Substitutions in a minibinder against a putative lumazine-binding protein from Aquimarina

Target, the putative lumazine-binding protein: MKIIYSLSIALSFLNLAAFAQAKNEADPTANVQKEVKQTILEFFDGFHNGDTTKIYNSIEKNMTLQTIIPDSEGGRTITMSNVKMFVLAIHNKQQSENWKEELLDIKIEATENIAHVWTPYNFYLNDTLSHCGVNSFQLYNNGTSWKIIAIADTRNQEGCIATKQ

Starting binder: SYEELQQLKALIEILEIIIDLMRENKGDPDEQKYLIQTFRETAAELQEKINKFRDEAYAKEDEEVKKQLADLEKEFEEAKEEFRKAQ

The predicted pose of the binder on its target:
């Protein structure tokens, strides 16, 4: 009686609790979201501070960099940027210039191997609102860390919603 | 320190980028002048940081750091040679 009762109760509760706890603690989506966000934040920290170490930690060297701008006919066109010139501009950033890309939101869609990040933004040059738009990021996990493989952004000088920052 | 080694590696990467851009823009004299000046300024900064870091590494007798520094110095000499060829 005593042994059968203890064994039945212990096995029932232990099995249910162990399975539930293991499933909750092993949620890979929460970890993935956090890691992807850290790569994006490191990239912008490098951008703001002229820190090319942080840029290289966050990007693939062969990443694509595209900007979507208005054309003269009421439509849009795309400009392909040279990533080497982009990194060099960050390296040469003068301390007299303040670059601030204010992210208005950070939306992440990710699996364990690929991610997309959507960041509406305002860009301030020396505390003056310069333009606004959206950044679209693609990332992958190389087995060690998340790396940015593509950035496409839009730029608008009109219709920006300025904040107090 | 580890952070200082990462800064040195980043500066070598910048020198290599400048050399690549010099080769890609060989027909643009104004761009060449800008890239040459940027290389020289970055190389001077890198040399100064290497000298300070070498003195620190030898004072601490950190053999792993000394070895990594020697590898970086070799990369720097190679970059300076490639810069001369790219002019």
């Amino acid at each position: 009686m005593k042994i059968i009762y203890s064994l039945s109760i212990a096995l029932s509760f232990l099995n249910l609790a162990a399975f539930a706890q293991a499933k909750n603690e092993a949620d890979p989506t929460a970890n993935v979201q956090k890691e992807v966000k850290q790569t994006i934040l490191e990239f912008f920290d490098g951008f703001h501070n002229g820190d090319t170490t942080k840029i290289y930690n966050s990007i693939e060297k062969n990443m694509t960099l595209q900007t979507i701008i208005p054309d003269s006919e009421g439509g849009r066109t795309i400009t392909m940027s040279n990533v080497k010139m982009f990194v060099l501009a960050i390296h040469n950033k003068q301390q007299s210039e303040n670059w601030k890309e204010e992210l208005l939101d950070i939306k992440i869609e990710a699996t364990e191997n690929i991610a997309h990040v959507w960041t509406p933004y305002n860009f301030y040059l020396n505390d003056t609102l310069s333009h606004c738009g959206v950044n679209s990021f693609q990332l992958y996990n190389n087995g060690t860390s998340w790396k940015i493989i593509a950035i496409a952004d839009t730029r608008n000088q009109e219709g920006c919603i300025a904040t107090k920052q | 320190s580890y952070e200082e080694l990462q800064q040195l590696k980043a500066l070598i990467e910048i020198l290599e980028i400048i050399i690549d851009l010099m080769r890609e823009n060989k027909g643009d004299p104004d761009e060449q002048k800008y890239l040459i000046q940027t290389f020289r300024e970055t190389a001077a900064e890198l040399q100064e940081k290497i000298n300070k870091f070498r003195d620190e590494a030898y004072a601490k007798e950190d053999e792993e750091v000394k070895k990594q520094l020697a590898d970086l110095e070799k990369e720097f000499e190679e970059a300076k040679e490639e810069f001369r060829k790219a002019q």

All structures and binding outcomes described here were predicted by computation, and none was measured in an assay.

Variant 1. What E to L at position 31 did was strengthen predicted binding relative to the starting design. The glutamate, on the binder's second helix, had only grazed target M85, whereas the leucine packed against it. A nonpolar side chain probably suited the methionine better than a carboxylate did. Binder I17 also gained contact with target Y56, and this variant became the incumbent, the design on which further substitutions were made.

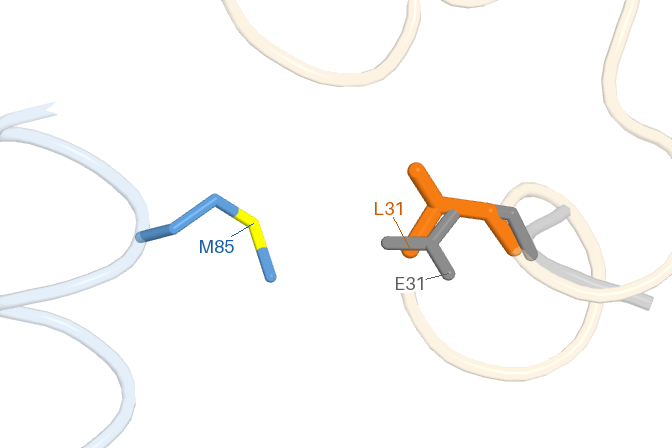
E to L at binder position 31 beside target M85, with the old side chain in gray, the new one in orange and the target in blue. The close-ups each come from a single predicted structure, whose polar contacts are dashed; a bond that most other predictions lack is treated as absent in the text.

Variant 2. In silico, the affinity of the variant with I to Y at position 18 fell far below that of the incumbent. The isoleucine, on the first helix, had rested against target L88. With tyrosine, the binder could not be placed reliably on the target, leaving no new contacts to interpret. The large, polar-tipped ring may have fitted poorly into a spot suited to an aliphatic group. I18 was retained.

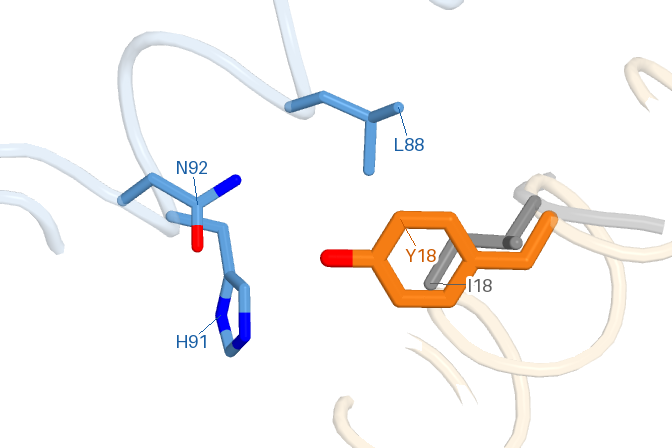
I to Y at binder position 18, with target L88, H91 and N92.

Variant 3. With regard to E to D at position 13, the binder was predicted to hold the target about as tightly as the incumbent did. On the first helix, E13 had lain against target Y56 and formed a salt bridge with target K61. Aspartate, shorter by one methylene, made no persistent contact, which suggested that the glutamate's interactions had contributed little overall. The substitution was not carried forward.

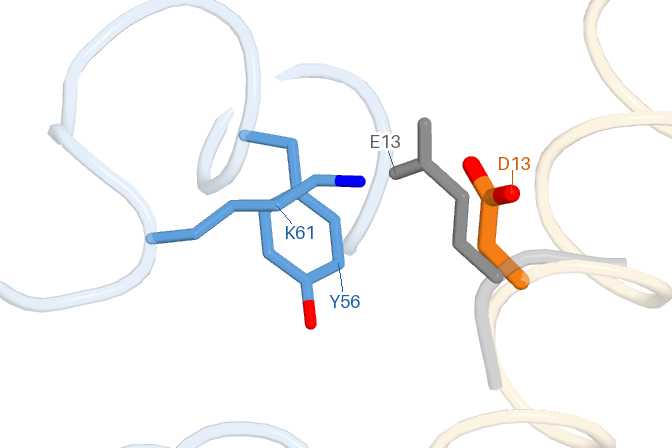
E to D at binder position 13, with target Y56 and K61.

Variant 4. When it came to A to I at position 10, modelled binding improved. The first-helix alanine had touched target T53, while the isoleucine reached target Y56. Covering part of that aromatic ring with a larger hydrophobic group may have outweighed the contacts lost elsewhere, between binder I14 and target T52 and between binder I17 and target Y56. This variant became the incumbent.

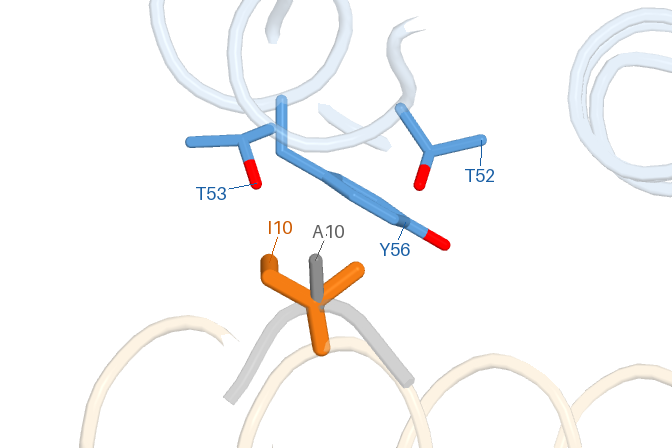
A to I at binder position 10, with target T52, T53 and Y56.

Variant 5. Binding to the target after L to F at position 21 was predicted to be greatly reduced. The leucine, on the first helix, had sat against target K84 and M85. Phenylalanine kept these partners and added target N82 and L88, but the salt bridge from binder E24 to target K84 disappeared. The rigid ring perhaps forced its neighbours out of a favorable arrangement despite touching more of the target. L21 was kept.

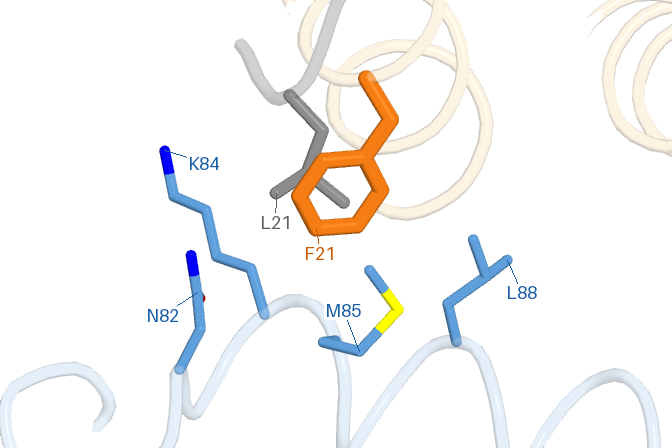
L to F at binder position 21, with target N82, K84, M85 and L88.

Variant 6. The effect of E to W at position 13 was to raise predicted affinity. In the incumbent, the glutamate's only contact had been its salt bridge to target K61. Tryptophan instead packed against target Y56 and V87, and binder I14 regained target T52. Burying a broad indole against aromatic and aliphatic side chains was plausibly worth more than an ion pair competing with water. W13 joined I10 and L31 in the new incumbent.

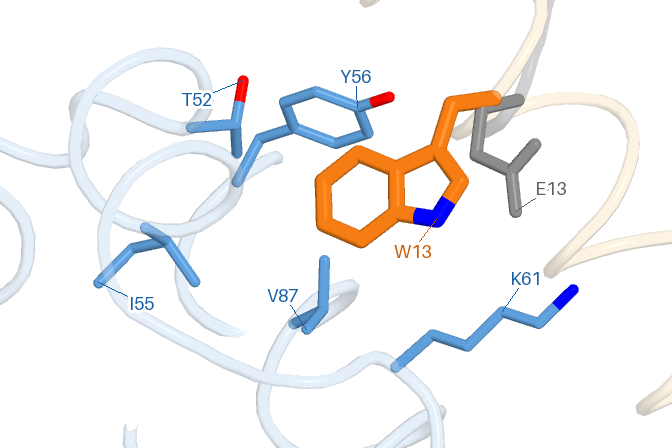
E to W at binder position 13, with target T52, I55, Y56, K61 and V87.

Variant 7. In silico, the variant with L to M at position 21 was on par with the incumbent in affinity. Methionine preserved the leucine's packing with target K84 and M85 and extended to N82. Binder I17 also met target L88, and binder T38 formed a hydrogen bond to target N92. The flexible nonpolar chain seemed to fit without disrupting the nearby salt bridge, but the added contacts brought no clear benefit, and L21 stayed.

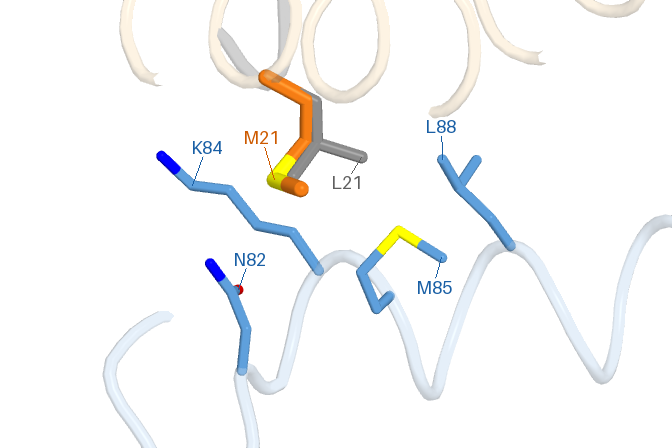
L to M at binder position 21, with target N82, K84, M85 and L88.

Variant 8. As for I to R at position 18, the binder was predicted to hold the target more loosely. Arginine still lay against target L88, which binder I14, I17 and L21 now touched as well, but the hydrogen bond from binder T42 to target H91 was lost. That loss, together with the cost of placing a long, charged side chain beside a leucine, may explain the decline. The incumbent was unchanged.

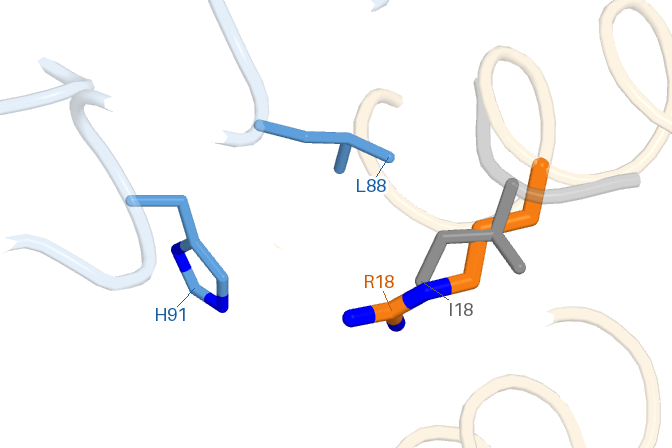
I to R at binder position 18, with target L88 and H91.

Variant 9. In the case of T to Y at position 38, computed binding worsened. The second-helix threonine had only brushed target L88, H91 and N92, whereas tyrosine packed against them and hydrogen-bonded to H91 and N92. Binder I14, I17 and L21 gained target L88, but I14 left target T52 and binder T42 lost its bond to target H91. The bulky ring apparently made its contacts at the expense of more useful ones, and it was not adopted.

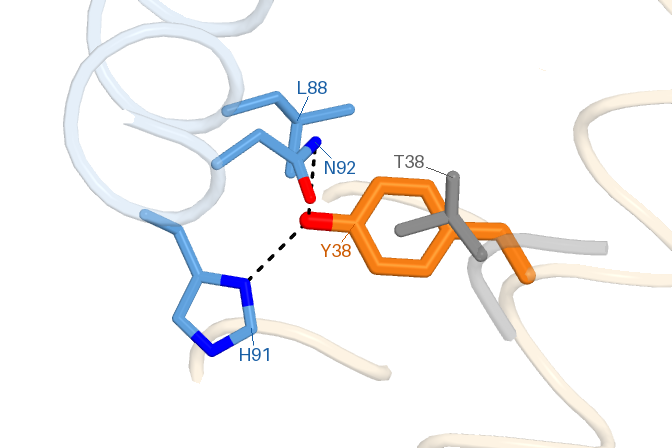
T to Y at binder position 38, with target L88, H91 and N92.

Variant 10. Binding after I to K at position 17, L to I at position 21 and L to I at position 31 was predicted to be much weaker. In the incumbent, I17 had contacted target K84 and V87, L21 target K84 and M85, and L31 target M85. No dependable arrangement of the new complex emerged. A lysine near target K84 could have been repelled, and the β-branched isoleucines could have packed poorly, but the effects could not be separated. None of the three was kept.

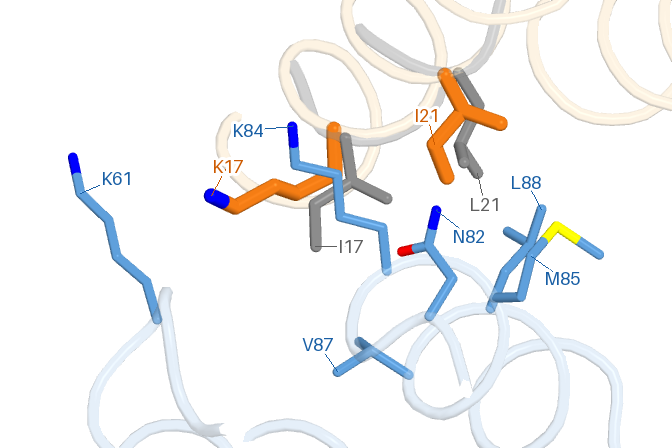
L to I at binder position 21 and I to K at position 17, overlaid on the earlier design's pose, with target K61, N82, K84, M85, V87 and L88.

Variant 11. What W to M at position 13 did was reduce predicted binding. Tryptophan had spanned target Y56 and V87, while methionine reached only Y56. A new contact between binder I17 and target Y56 evidently did not compensate. The position appeared to need the breadth of a ring as well as nonpolar character, and W13 remained.

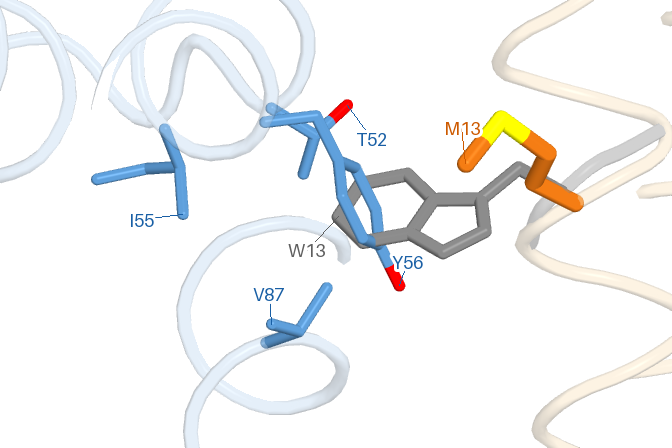
W to M at binder position 13, with target T52, I55, Y56 and V87.

Variant 12. In silico, the variant combining I to S at position 10, L to W at position 31 and T to S at position 38 improved on the incumbent's affinity. Where I10 had by then been packing against target T52, T53 and Y56, serine touched T53 and Y56 and hydrogen-bonded to T53. W31 lay against target M85, as the leucine had, and S38 replaced the threonine's glancing contacts with a hydrogen bond to target N92. Binder Q7 also gained target T53, and binder W13 gained target I55 and I59. The smaller side chains may have let the helices settle closer, although no single substitution could be credited. All three passed into the new incumbent.

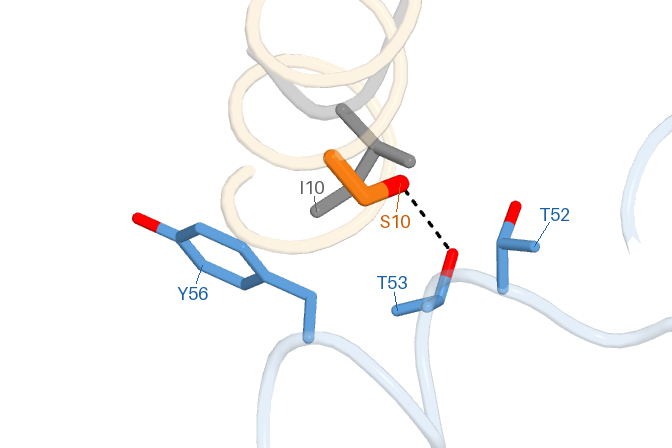
I to S at binder position 10, with target T52, T53 and Y56.

Variant 13. With regard to K to Q at position 9, the modelled binder held the target much as the incumbent did. Both side chains leaned from the first helix against target Y56. The contact probably relied on the methylene groups common to both rather than on the positive charge. K9 was left in place.

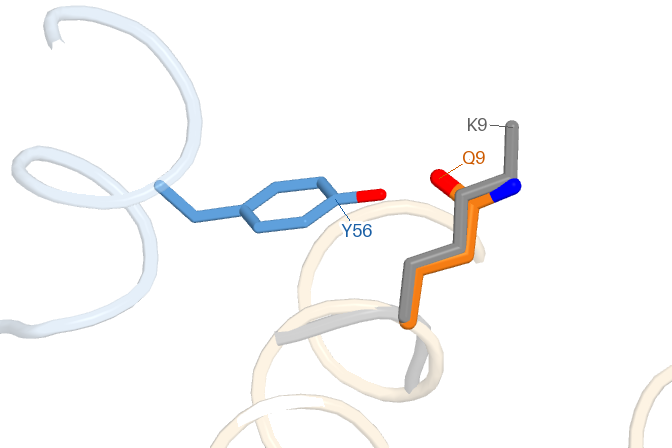
K to Q at binder position 9, with target Y56.

Variant 14. When it came to L to Y at position 21, predicted binding deteriorated sharply. Tyrosine maintained the leucine's packing with target K84 and M85 and added hydrogen bonds to target N82 and the M85 backbone. However, target K84 lost both its packing with binder D20 and its salt bridge with binder E24. As with phenylalanine, a ring here seemed to disturb the acidic residues' hold on that lysine. The substitution was discarded.

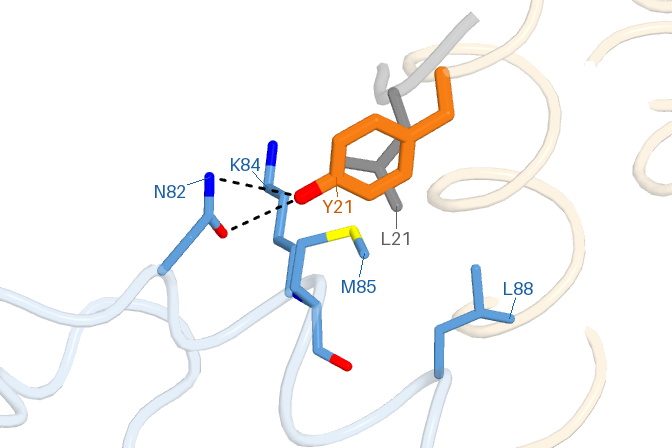
L to Y at binder position 21, with target N82, K84, M85 and L88.

Variant 15. Binding to the target after I to V at position 14 was computed to be essentially unchanged. At this first-helix site, valine touched target T52 and H91 just as isoleucine had. The shared β-branched shape was presumably sufficient, with the extra carbon adding little. The incumbent kept I14.

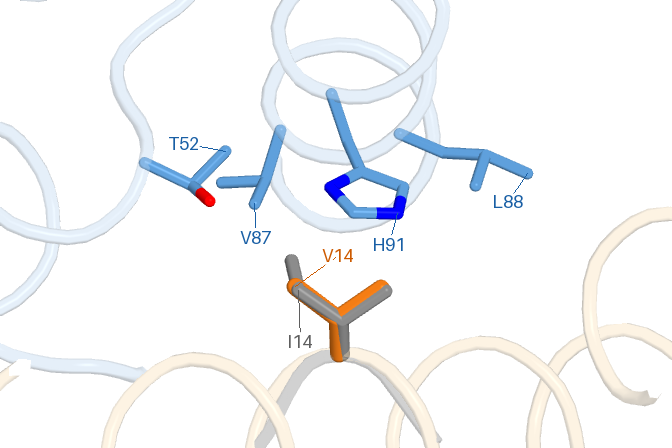
I to V at binder position 14, with target T52, V87, L88 and H91.

Variant 16. The effect of I to F at position 14 was to lower predicted affinity. Phenylalanine kept target H91 but exchanged T52 for V87 and L88. Target L88 gained binder W31 and Y34 while losing binder I18, and the hydrogen bonds from binder S38 to target N92 and from binder T42 to target H91 were broken. The ring probably crowded this patch and shifted the second helix. I14 was retained.

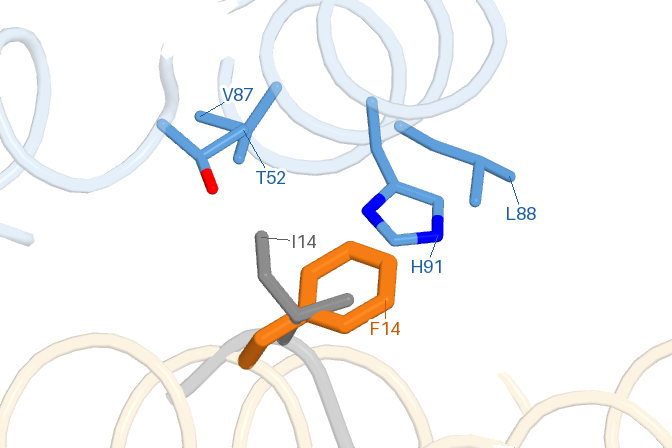
I to F at binder position 14, with target T52, V87, L88 and H91.

Variant 17. In silico, the affinity of the variant with Q to H at position 7 roughly matched that of the incumbent. The glutamine, early in the first helix, had rested against target T53, and histidine formed a hydrogen bond to it instead. Such a bond often just replaces one to water, which may be why it added little. Q7 stayed.

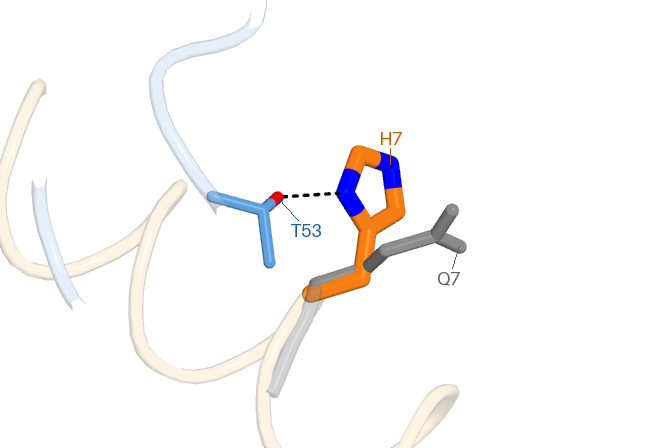
Q to H at binder position 7, with target T53.

Variant 18. As for S to A at position 10, the binder was expected to hold the target about as well as the incumbent. Alanine gave up the hydrogen bond to target T53, kept the packing with T53 and Y56, and added target T52. The serine hydroxyl thus appeared dispensable, or was offset by the extra packing. S10 was kept.

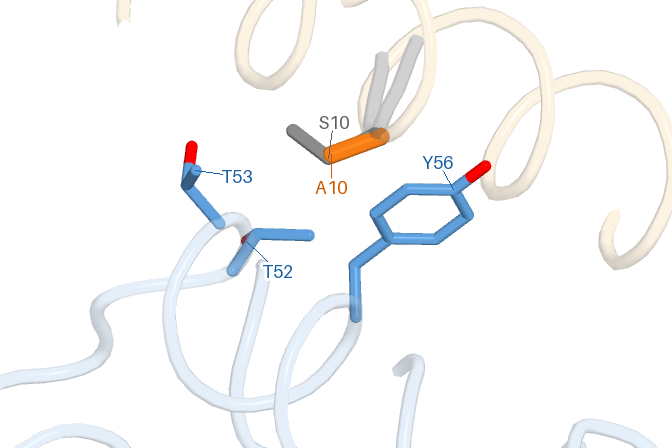
S to A at binder position 10, with target T52, T53 and Y56.

The best design overall was variant 12, which had a confidently modelled interface and was predicted to bind far better than the starting binder. It differed from the start by A to S at position 10, E to W at position 13, E to W at position 31 and T to S at position 38.

Final binder: SYEELQQLKSLIWILEIIIDLMRENKGDPDWQKYLIQSFRETAAELQEKINKFRDEAYAKEDEEVKKQLADLEKEFEEAKEEFRKAQ

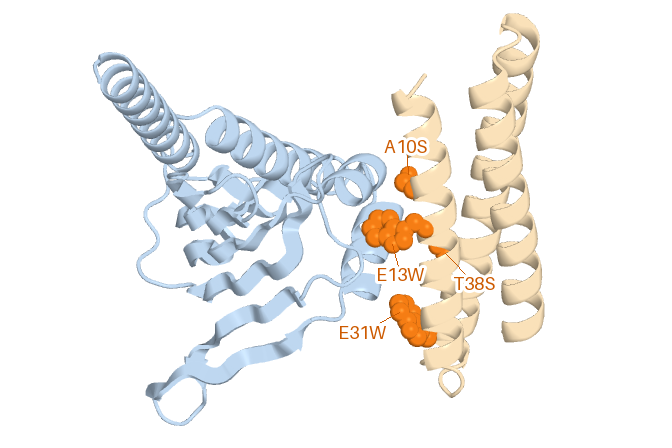
The whole final complex, with the target in pale blue, the binder in pale orange and the side chains that differ from the start as orange spheres.

Taken together, the predictions favored a nonpolar strip along the binder's first helix. Position 13 did best with tryptophan, which in the final design lay against target I55, Y56, I59, K61 and V87. The rest of the strip suited aliphatic side chains: isoleucine or valine at 14 against target T52 and H91, isoleucine at 18 against target L88, and leucine or methionine at 21 against target K84 and M85. Binder I17 covered target K84 and V87 but was never varied alone. At position 10, isoleucine outperformed alanine in an early design, while serine and alanine served about equally in the final one. Positions 7 and 9 tolerated the polar replacements tried.

Around this strip, the favored designs placed leucine or tryptophan at binder position 31 against target M85 and kept a small hydroxyl-bearing residue at 38 near target N92. The final design also preserved the salt bridges from binder D20 and E24 to target K84, and the hydrogen bonds from binder Y34 and T42 to target N92 and H91, respectively.

The predictions disfavored aromatic rings at binder positions 14, 18, 21 and 38, arginine at 18, and acidic residues at 13 and 31. Additional contacts were a poor guide in themselves: every variant that lost the link from binder E24 to target K84, or from binder T42 to target H91, was predicted to bind more weakly, whatever it gained elsewhere.